User: What surface does this nanobody cover on its target, an antibiotic biosynthesis monooxygenase domain-containing protein from Actinomycetes?

Target: MSAVIVVATISPQPGKEDEVRAAILTAIDKVHQEPGCELYALHQSATGNEFVMIEKWETADALKVHGGAPALTELGGAIGGLLAGPLDVKTFTAVPAGDADKGAL

Starting nanobody: EVQLVESGGGLVQPGGSLRLSCTASGMISNSLVMGWYRQAPGNQRELAATIESDGKIEYADSVKGRFTISRDKNTVYLQMNSLKPEDTAVYYCHLRWIKEDLAGQWYWGQGTQVTVSS

Predicted complex (target, then binder):
């Protein structure tokens, strides 16, 4: 079984970016304690109006468990009224190349 | 495109009952986590109940024993009994569409008002 990389795109309503960021930061502490979480890292777009969570999960099963975990349930409540559109989740498998530290997550 | 159609809200006296329903259209199958969140004025949206396609259910502590979630394919129901003024809120249908590869999207309905008042 291989690690799963996730890219989740979160698009706050205009003017709600700071509130969304604060809610996500609170969830991060809990997600980092979940079994199989190897990376859960928030990124903000250069224009400030969009976030991307880049994640690494040890197995697909760990990601499935994460999908129903309390941190996401609480996050959904905190940000559900603050988004401009649907939260989007895409999954990937790494294609390692080159330097081990630079070419894979 | 997924659309959520909600119904069943309204005004009811304390101790009364209401049944909410929500149908997801634009999808045919896949693993779905469906449920209900609620939002009282001035508060954040909070979980009321969720149900997964395999039957796994979660309730908020504040509604356990009074609310019952159930599901028939792409329709989720929330039976709300012994309603209290504290249950007054807009109730939002929530759906997480999860594909076989665990990719997907999170959706919200437009909300239905539940008011518990004398």
């Amino acid at each position: 079984m291989s690690a799963v990389i996730v890219v989740a795109t979160i698009s706050p309503q205009p003017g709600k970016e700071d509130e969304v960021r604060a809610a996500i930061l609170t969830a991060i502490d809990k997600v980092h304690q979940e079994p199989g979480c190897e990376l859960y890292a928030l990124h903000q777009s250069a224009t400030g109006n969009e976030f991307v969570m880049i994640e690494k999960w040890e197995t697909a099963d760990a990601l499935k468990v994460h999908g129903g975990a309390p941190a996401l349930t609480e996050l959904g409540g905190a940000i559900g009224g603050l988004l401009a559109g649907p939260l989007d989740v895409k999954t990937f498998t790494a294609v390692p190349a080159g330097d081990a530290d630079k070419g894979a997550l | 495109e997924v659309q959520l159609v909600e119904s069943g809200g309204g005004l009811v006296q304390p101790g009364g009952s209401l049944r909410l329903s929500c149908t997801a259209s634009g999808m045919i199958s896949n693993s779905l986590v469906m449920g209900w969140y609620r939002q009282a004025p001035g508060n954040q949206r909070e979980l009321a109940a969720t149900i997964e396609s395999d039957g796994k259910i979660e309730y908020a502590d504040s509604v356990k024993g009074r609310f019952t979630i159930s599901r028939d394919k792409n329709t989720v129901y929330l039976q709300m009994n012994s309603l209290k003024p504290e249950d007054t809120a807009v109730y939002y249908c929530h759906l997480r569409w999860i594909k076989e590869d665990l990719a997907g999207q999170w959706y919200w309905g437009q909300g239905t008002q539940v008011t518990v008042s004398s």

Advisor: It covers a glycine-rich helical stretch and the adjoining loop, where small residues leave the backbone accessible. Nanobody framework residues Y37 and R45 hydrogen-bond to the backbone of target T73 and G77, respectively. In CDR3, R96 bonds to the backbone of target G67, and W106 rests against target L72, G76 and L87. Numbering is sequential along each chain. All structures and binding effects here are computed, not measured.

User: What do D101I, L102I and Q105R do in the first round?

Advisor: The variant is predicted to bind far worse. The original CDR3 residues only graze target L87, D88, V89 and T91, yet the variant cannot be placed reliably. Such light contacts do not explain the loss.

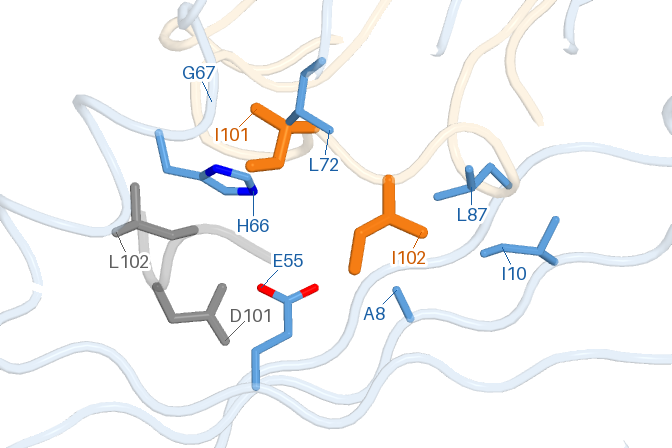
L102I and D101I on the earlier pose, with old side chains gray, new ones orange and target residues, including H66, L72 and L87, blue. Only one of the repeated predictions is pictured each time, with dashes for its possible hydrogen bonds; the text goes by what most predictions agree on, which may be fewer bonds.

User: Back on the starting design, what about I98M with W106F?

Advisor: Predicted affinity decreases sharply. Binder I98 has no lasting contact, while W106 covers the hydrophobic patch at target L72 and L87. Phenylalanine offers a smaller ring, but with no dependable pose, neither substitution can be singled out.

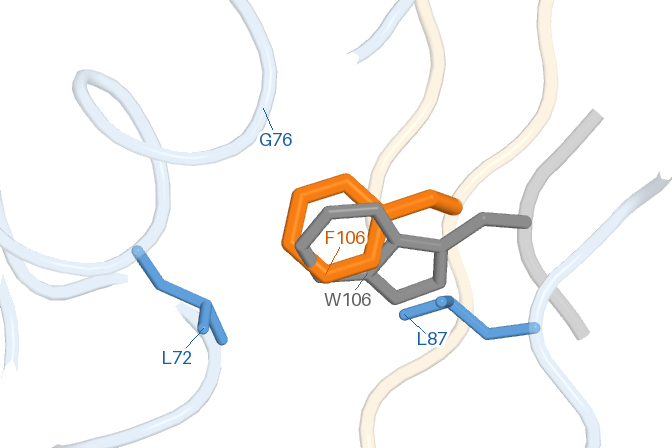
W106F beside target L72, G76 and L87.

User: And R96M, G104N and W106M?

Advisor: The calculation strongly disfavors them and finds no convincing pose. Methionine cannot reproduce the hydrogen bond from R96 to target G67, or the flat face of W106. Either loss might matter, as might enlarging G104, which brushes target L87 and V89.

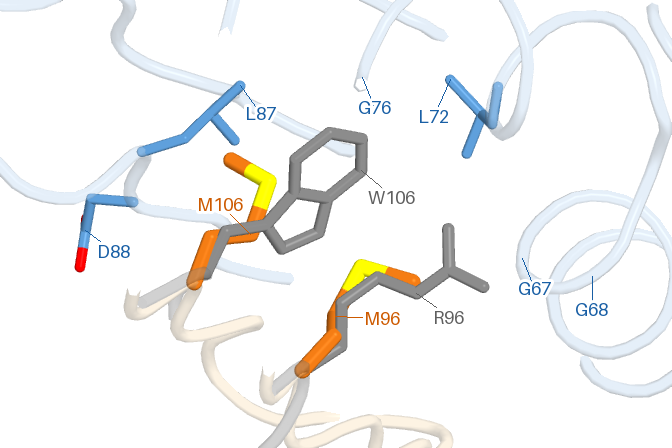
W106M and R96M on the earlier pose, near target G67, L72 and L87.

User: What happens with G104I and W106F?

Advisor: The modelled interaction gets much stronger, making this the best design so far. Where glycine skimmed target L87 and V89, I104 lies against target L63 and G67. F106 keeps target L72 and L87, though not G76. Binder L32, R96 and I98 also gain contacts with target G67, T73 and K64, respectively. Isoleucine plausibly adds a hydrophobic anchor, but the gain belongs to the pair.

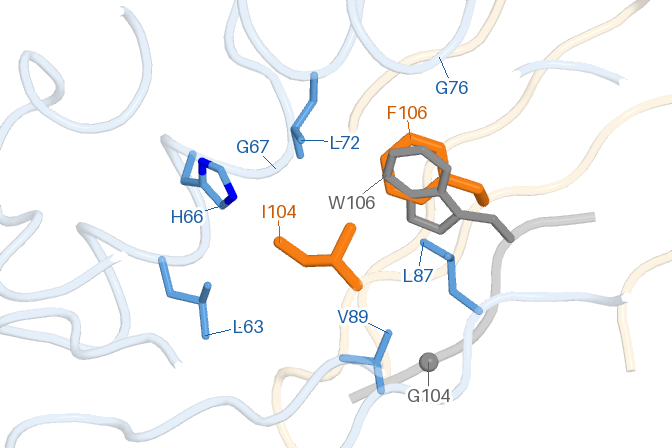
G104I and W106F among target L63, G67, L72 and L87.

User: Building on that, how do D101H and I104T fare?

Advisor: They are predicted to weaken binding greatly, and the pose becomes uncertain. Threonine puts a hydroxyl where I104 meets target L63, which may be costly to bury. Binder D101 has a backbone hydrogen bond with target T91 in the best design so far, so its replacement could also contribute.

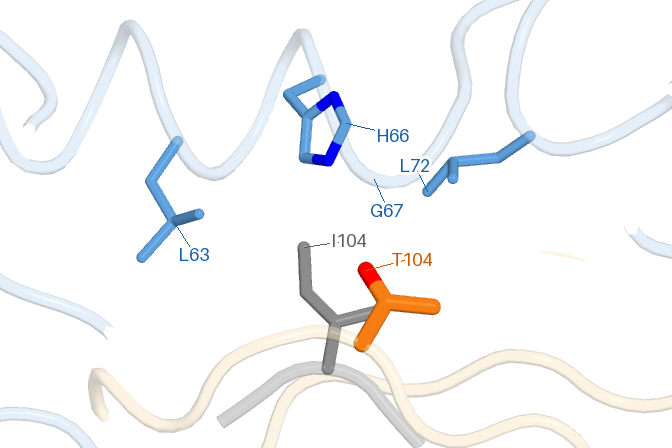
I104T near target L63, H66, G67 and L72.

User: What about I28T, N30G and K99R?

Advisor: Predicted affinity increases, and all three carry forward. Neither the two CDR1 positions nor position 99 in CDR3 holds a stable contact before or after, so the effect may be indirect. Binder R45 gains a hydrogen bond to the backbone of target G80, I98 reaches target G67, and L102 meets target L63. Meanwhile, binder L32 leaves target G67, and Y37 and R96 lose packing against target T73.

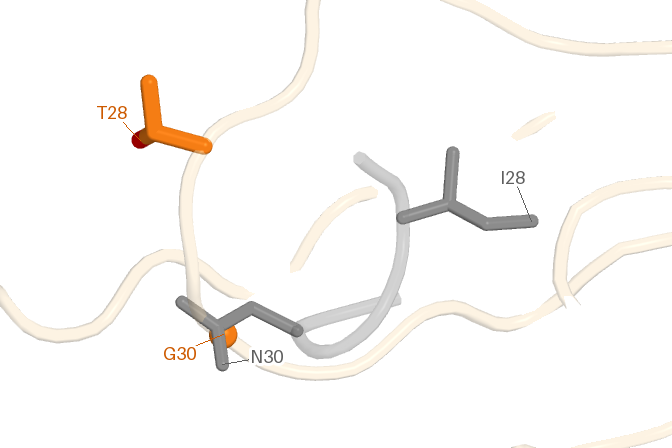
I28T and N30G, with the old binder laid onto the new pose and no target residue close enough to draw.

User: How does a round with S29D and I98M go?

Advisor: This variant is predicted to bind worse. Position 29 stays off the target, while M98 adds target K64 to the G67 contact that isoleucine makes, and binder L102 gains target V4. However, framework W108 loses a hydrogen bond to the backbone of target G76 and its contact with target L83, which may outweigh those additions.

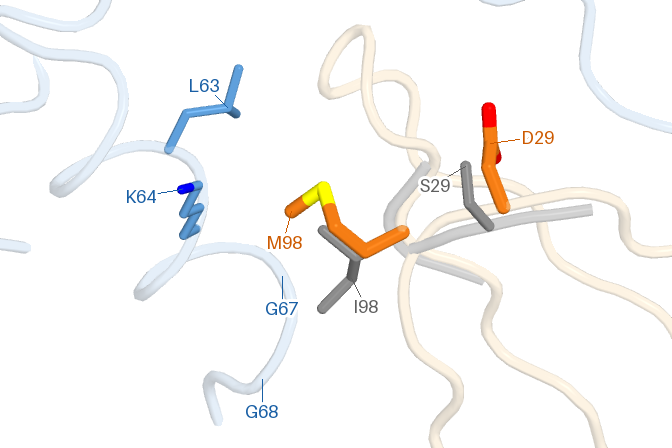
I98M and S29D, with target L63, K64, G67 and G68.

User: And R96F with I104V?

Advisor: The modelled interaction gets much weaker, with no trustworthy placement. Binder R96 hydrogen-bonds to target T73 and the G67 backbone while leaning on target L72, and a phenyl ring cannot supply those bonds. Valine also shortens the side chain lying against target G67 and L72. Both changes could be responsible.

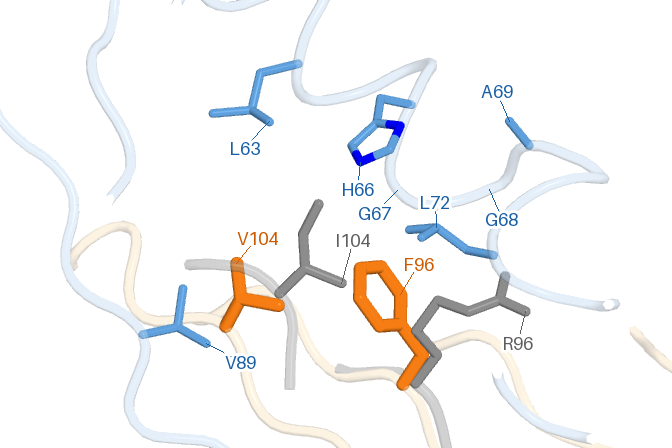
R96F and I104V on the earlier pose, near target L63, G67 and L72.

User: What do D101H and F106E do?

Advisor: The pair is heavily disfavored by the calculation, and no clear pose emerges. Glutamate would bring a charge to target L72, G76 and L87, where F106 provides a nonpolar ring. That is a likely penalty, although histidine might also disturb the backbone bond between binder D101 and target T91.

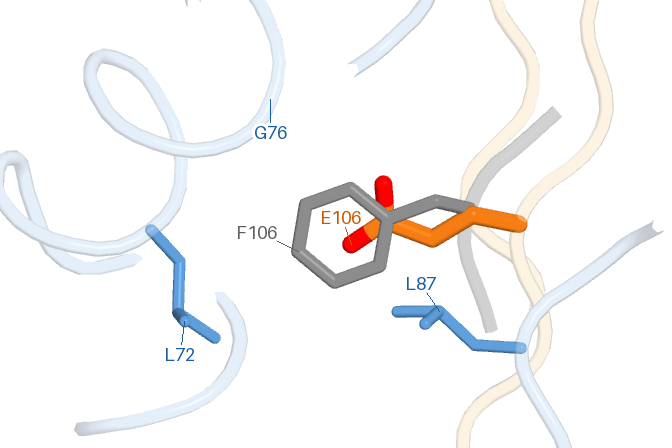
F106E beside target L72, G76 and L87.

User: How about W97R with I98M?

Advisor: These are predicted to strengthen binding, and both join the best design so far. Position 97 makes no persistent contact either way. M98 lies against target L63 and K64, where isoleucine touched G67. In CDR1, L32 gains target K64 and G67, and V33 gains target G68. Contacts from binder Y37 to target G76 and binder L102 to target L63 disappear, as does the R45 bond to target G80. Since I98M also appears in two disfavored variants, its value seems to depend on its company.

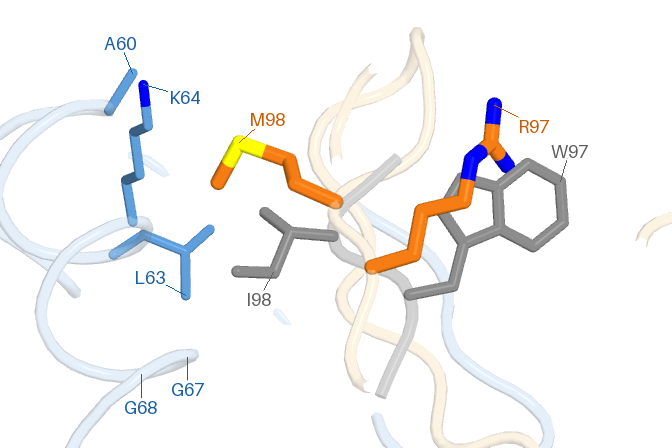
I98M and W97R, with target A60, L63, K64 and G67.

User: From there, what about L32T, R99W and F106V?

Advisor: Predicted affinity falls steeply, leaving no reliable pose. Binder L32 covers target K64 and G67, R99 now bonds to the backbone of target V89, and F106 spans target L72 and L87. Smaller side chains at 32 and 106 may leave gaps, and tryptophan may forfeit the bond.

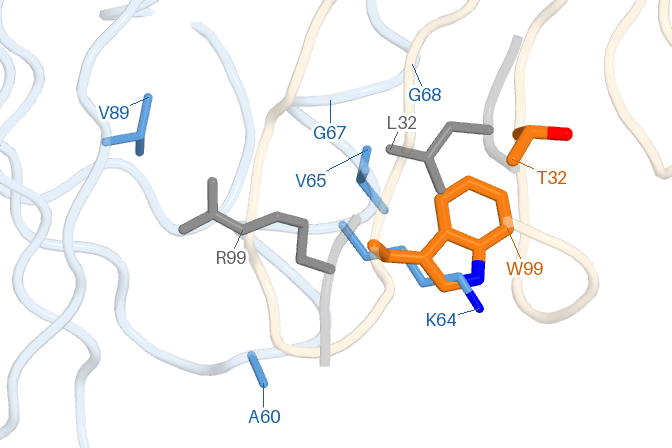
R99W and L32T on the earlier pose, near target K64, G67 and V89.

User: And I104V with F106D?

Advisor: Binding is predicted to be far worse. V104 retains the contacts of isoleucine with target L63 and G67, but D106 lets go of target L72, G76 and L87. Binder V33 and L47 lose contacts too, and R96 trades its bond with target T73 for one to the L72 backbone, while R45 regains its bond to target G80. The pattern suggests that a short, charged side chain suits the leucine patch poorly, though aspartate is not tested alone.

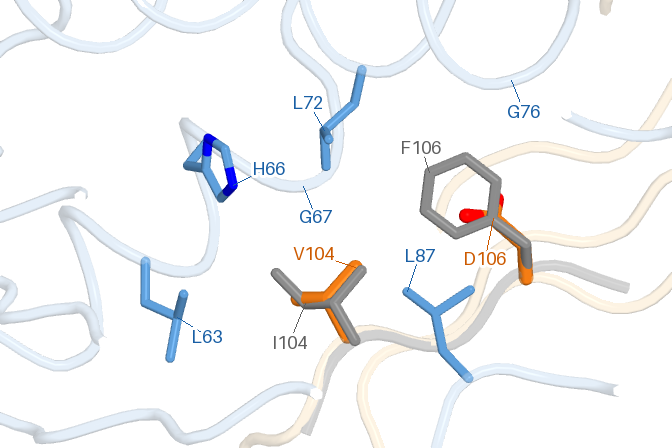
I104V and F106D among target L63, G67, L72 and L87.

User: What comes of L32K, A103V and I104D?

Advisor: The calculation disfavors them by a wide margin and cannot settle on a pose. Lysine would sit beside the like-charged target K64, and aspartate against hydrophobic target L63. Valine might also crowd target V89, which A103 touches. These possible costs cannot be separated.

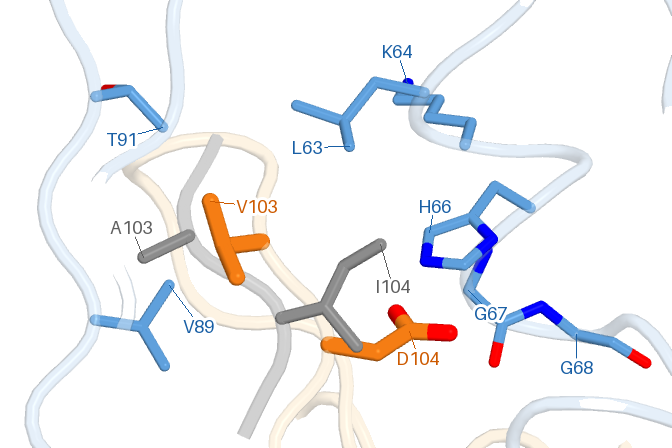
I104D and A103V near target L63, G67, V89 and T91.

User: What about V33W and L102F?

Advisor: The modelled interaction gets weaker. W33 keeps the contact of valine with target G68 and adds G67, whereas F102 keeps target A60 but loses V4. Leucine may fit that spot better than a rigid ring, though the bulk of tryptophan could also carry a cost.

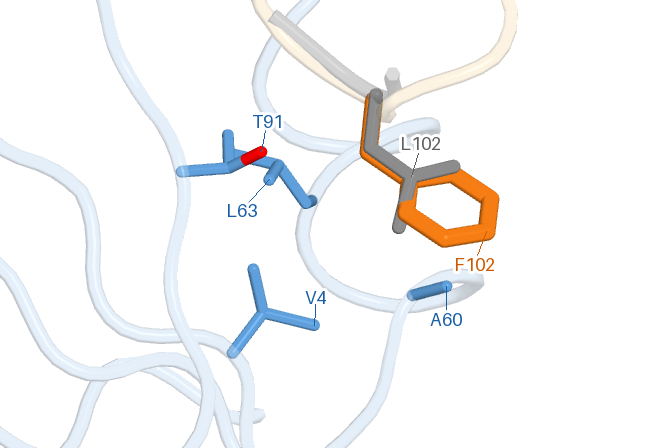
L102F beside target V4, A60, L63 and T91.

User: How do K56S and Q105M compare?

Advisor: Predicted affinity is essentially unchanged, so neither is kept. Position 56 in CDR2 has no regular contact as either residue. Binder Q105 hydrogen-bonds to the backbone of target L87, while methionine instead rests on target V89, perhaps an even exchange.

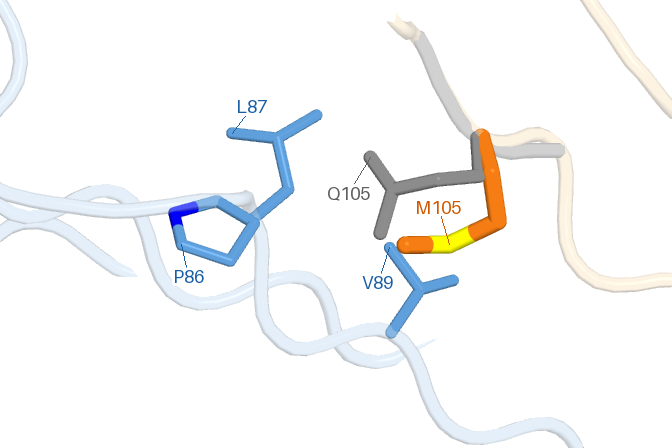
Q105M near target P86, L87 and V89.

User: And L32I with D101S?

Advisor: Together they are predicted to weaken binding severely, with no credible pose. Isoleucine branches closer to the backbone than leucine and may fit differently against target K64 and G67. Serine might shift the loop where D101 bonds with target T91. The contacts do not establish why the loss is so large.

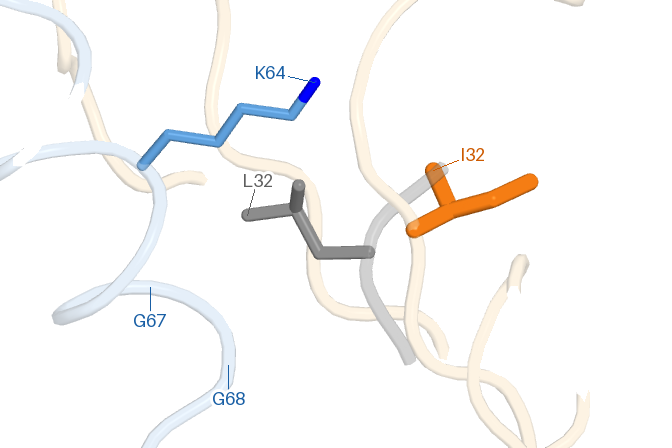
L32I on the earlier pose, beside target K64, G67 and G68.

User: What do L32R and F106I do?

Advisor: This variant is predicted to bind much worse, and its placement is unresolved. Arginine brings positive charge to where L32 meets target K64. Isoleucine stays hydrophobic but lacks the ring that spans target L72, G76 and L87, so charge, shape or both may be at fault.

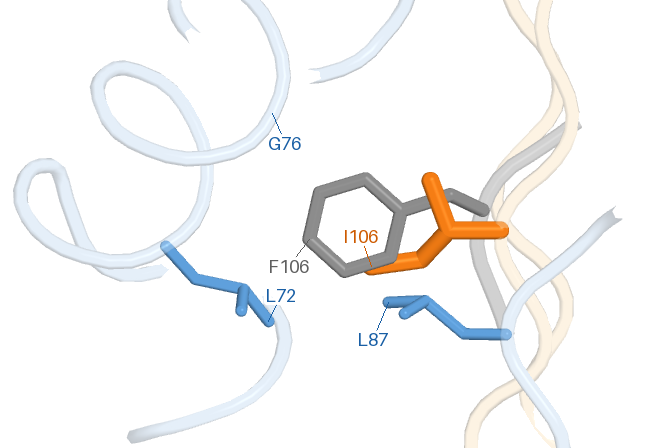
F106I beside target L72, G76 and L87.

User: Which design comes out best overall?

Advisor: The design from round ten, which carries I28T, N30G, W97R, I98M, K99R, G104I and W106F. It is predicted to bind far better than the start, with a confidently modelled interface.

Final nanobody: EVQLVESGGGLVQPGGSLRLSCTASGMTSGSLVMGWYRQAPGNQRELAATIESDGKIEYADSVKGRFTISRDKNTVYLQMNSLKPEDTAVYYCHLRRMREDLAIQFYWGQGTQVTVSS

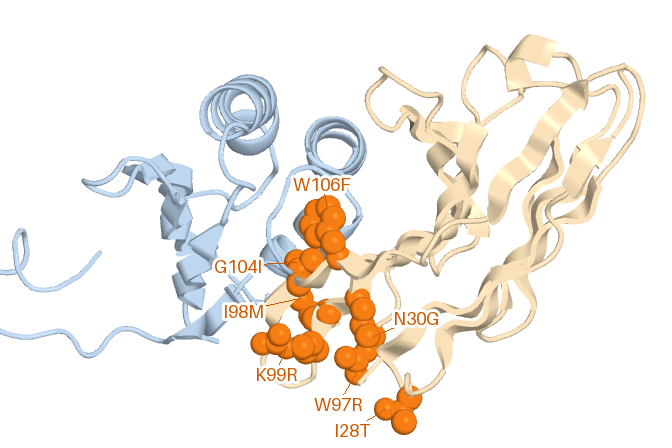
The final complex, with the target pale blue, the binder pale orange and side chains that differ from the start as orange spheres.

User: So what does this target want from a binder?

Advisor: The predictions favor hydrogen bonds to its exposed backbone, combined with nonpolar side chains over its leucines. Framework Y37, Q44, R45, L47 and W108 cover the target from T73 to G80. Arginine at binder 96 bonds to target G67 and T73, while binder R99, D101 and Q105 bond to target V89, T91 and L87, though the last bond appears exchangeable.

For packing, the favored combination is isoleucine at 104 against target L63 and G67, with phenylalanine at 106 across target L72, G76 and L87. Binder L32, V33, M98, L102 and A103 extend that nonpolar surface.

The calculations disfavor variants with charge at binder 32, 104 or 106, a nonaromatic residue at 106, replacements for R96 or D101, or large rings at 33 and 102 together. Every round combines substitutions, so these preferences are inferred from combinations, and a substitution disfavored with one partner can be favored with another.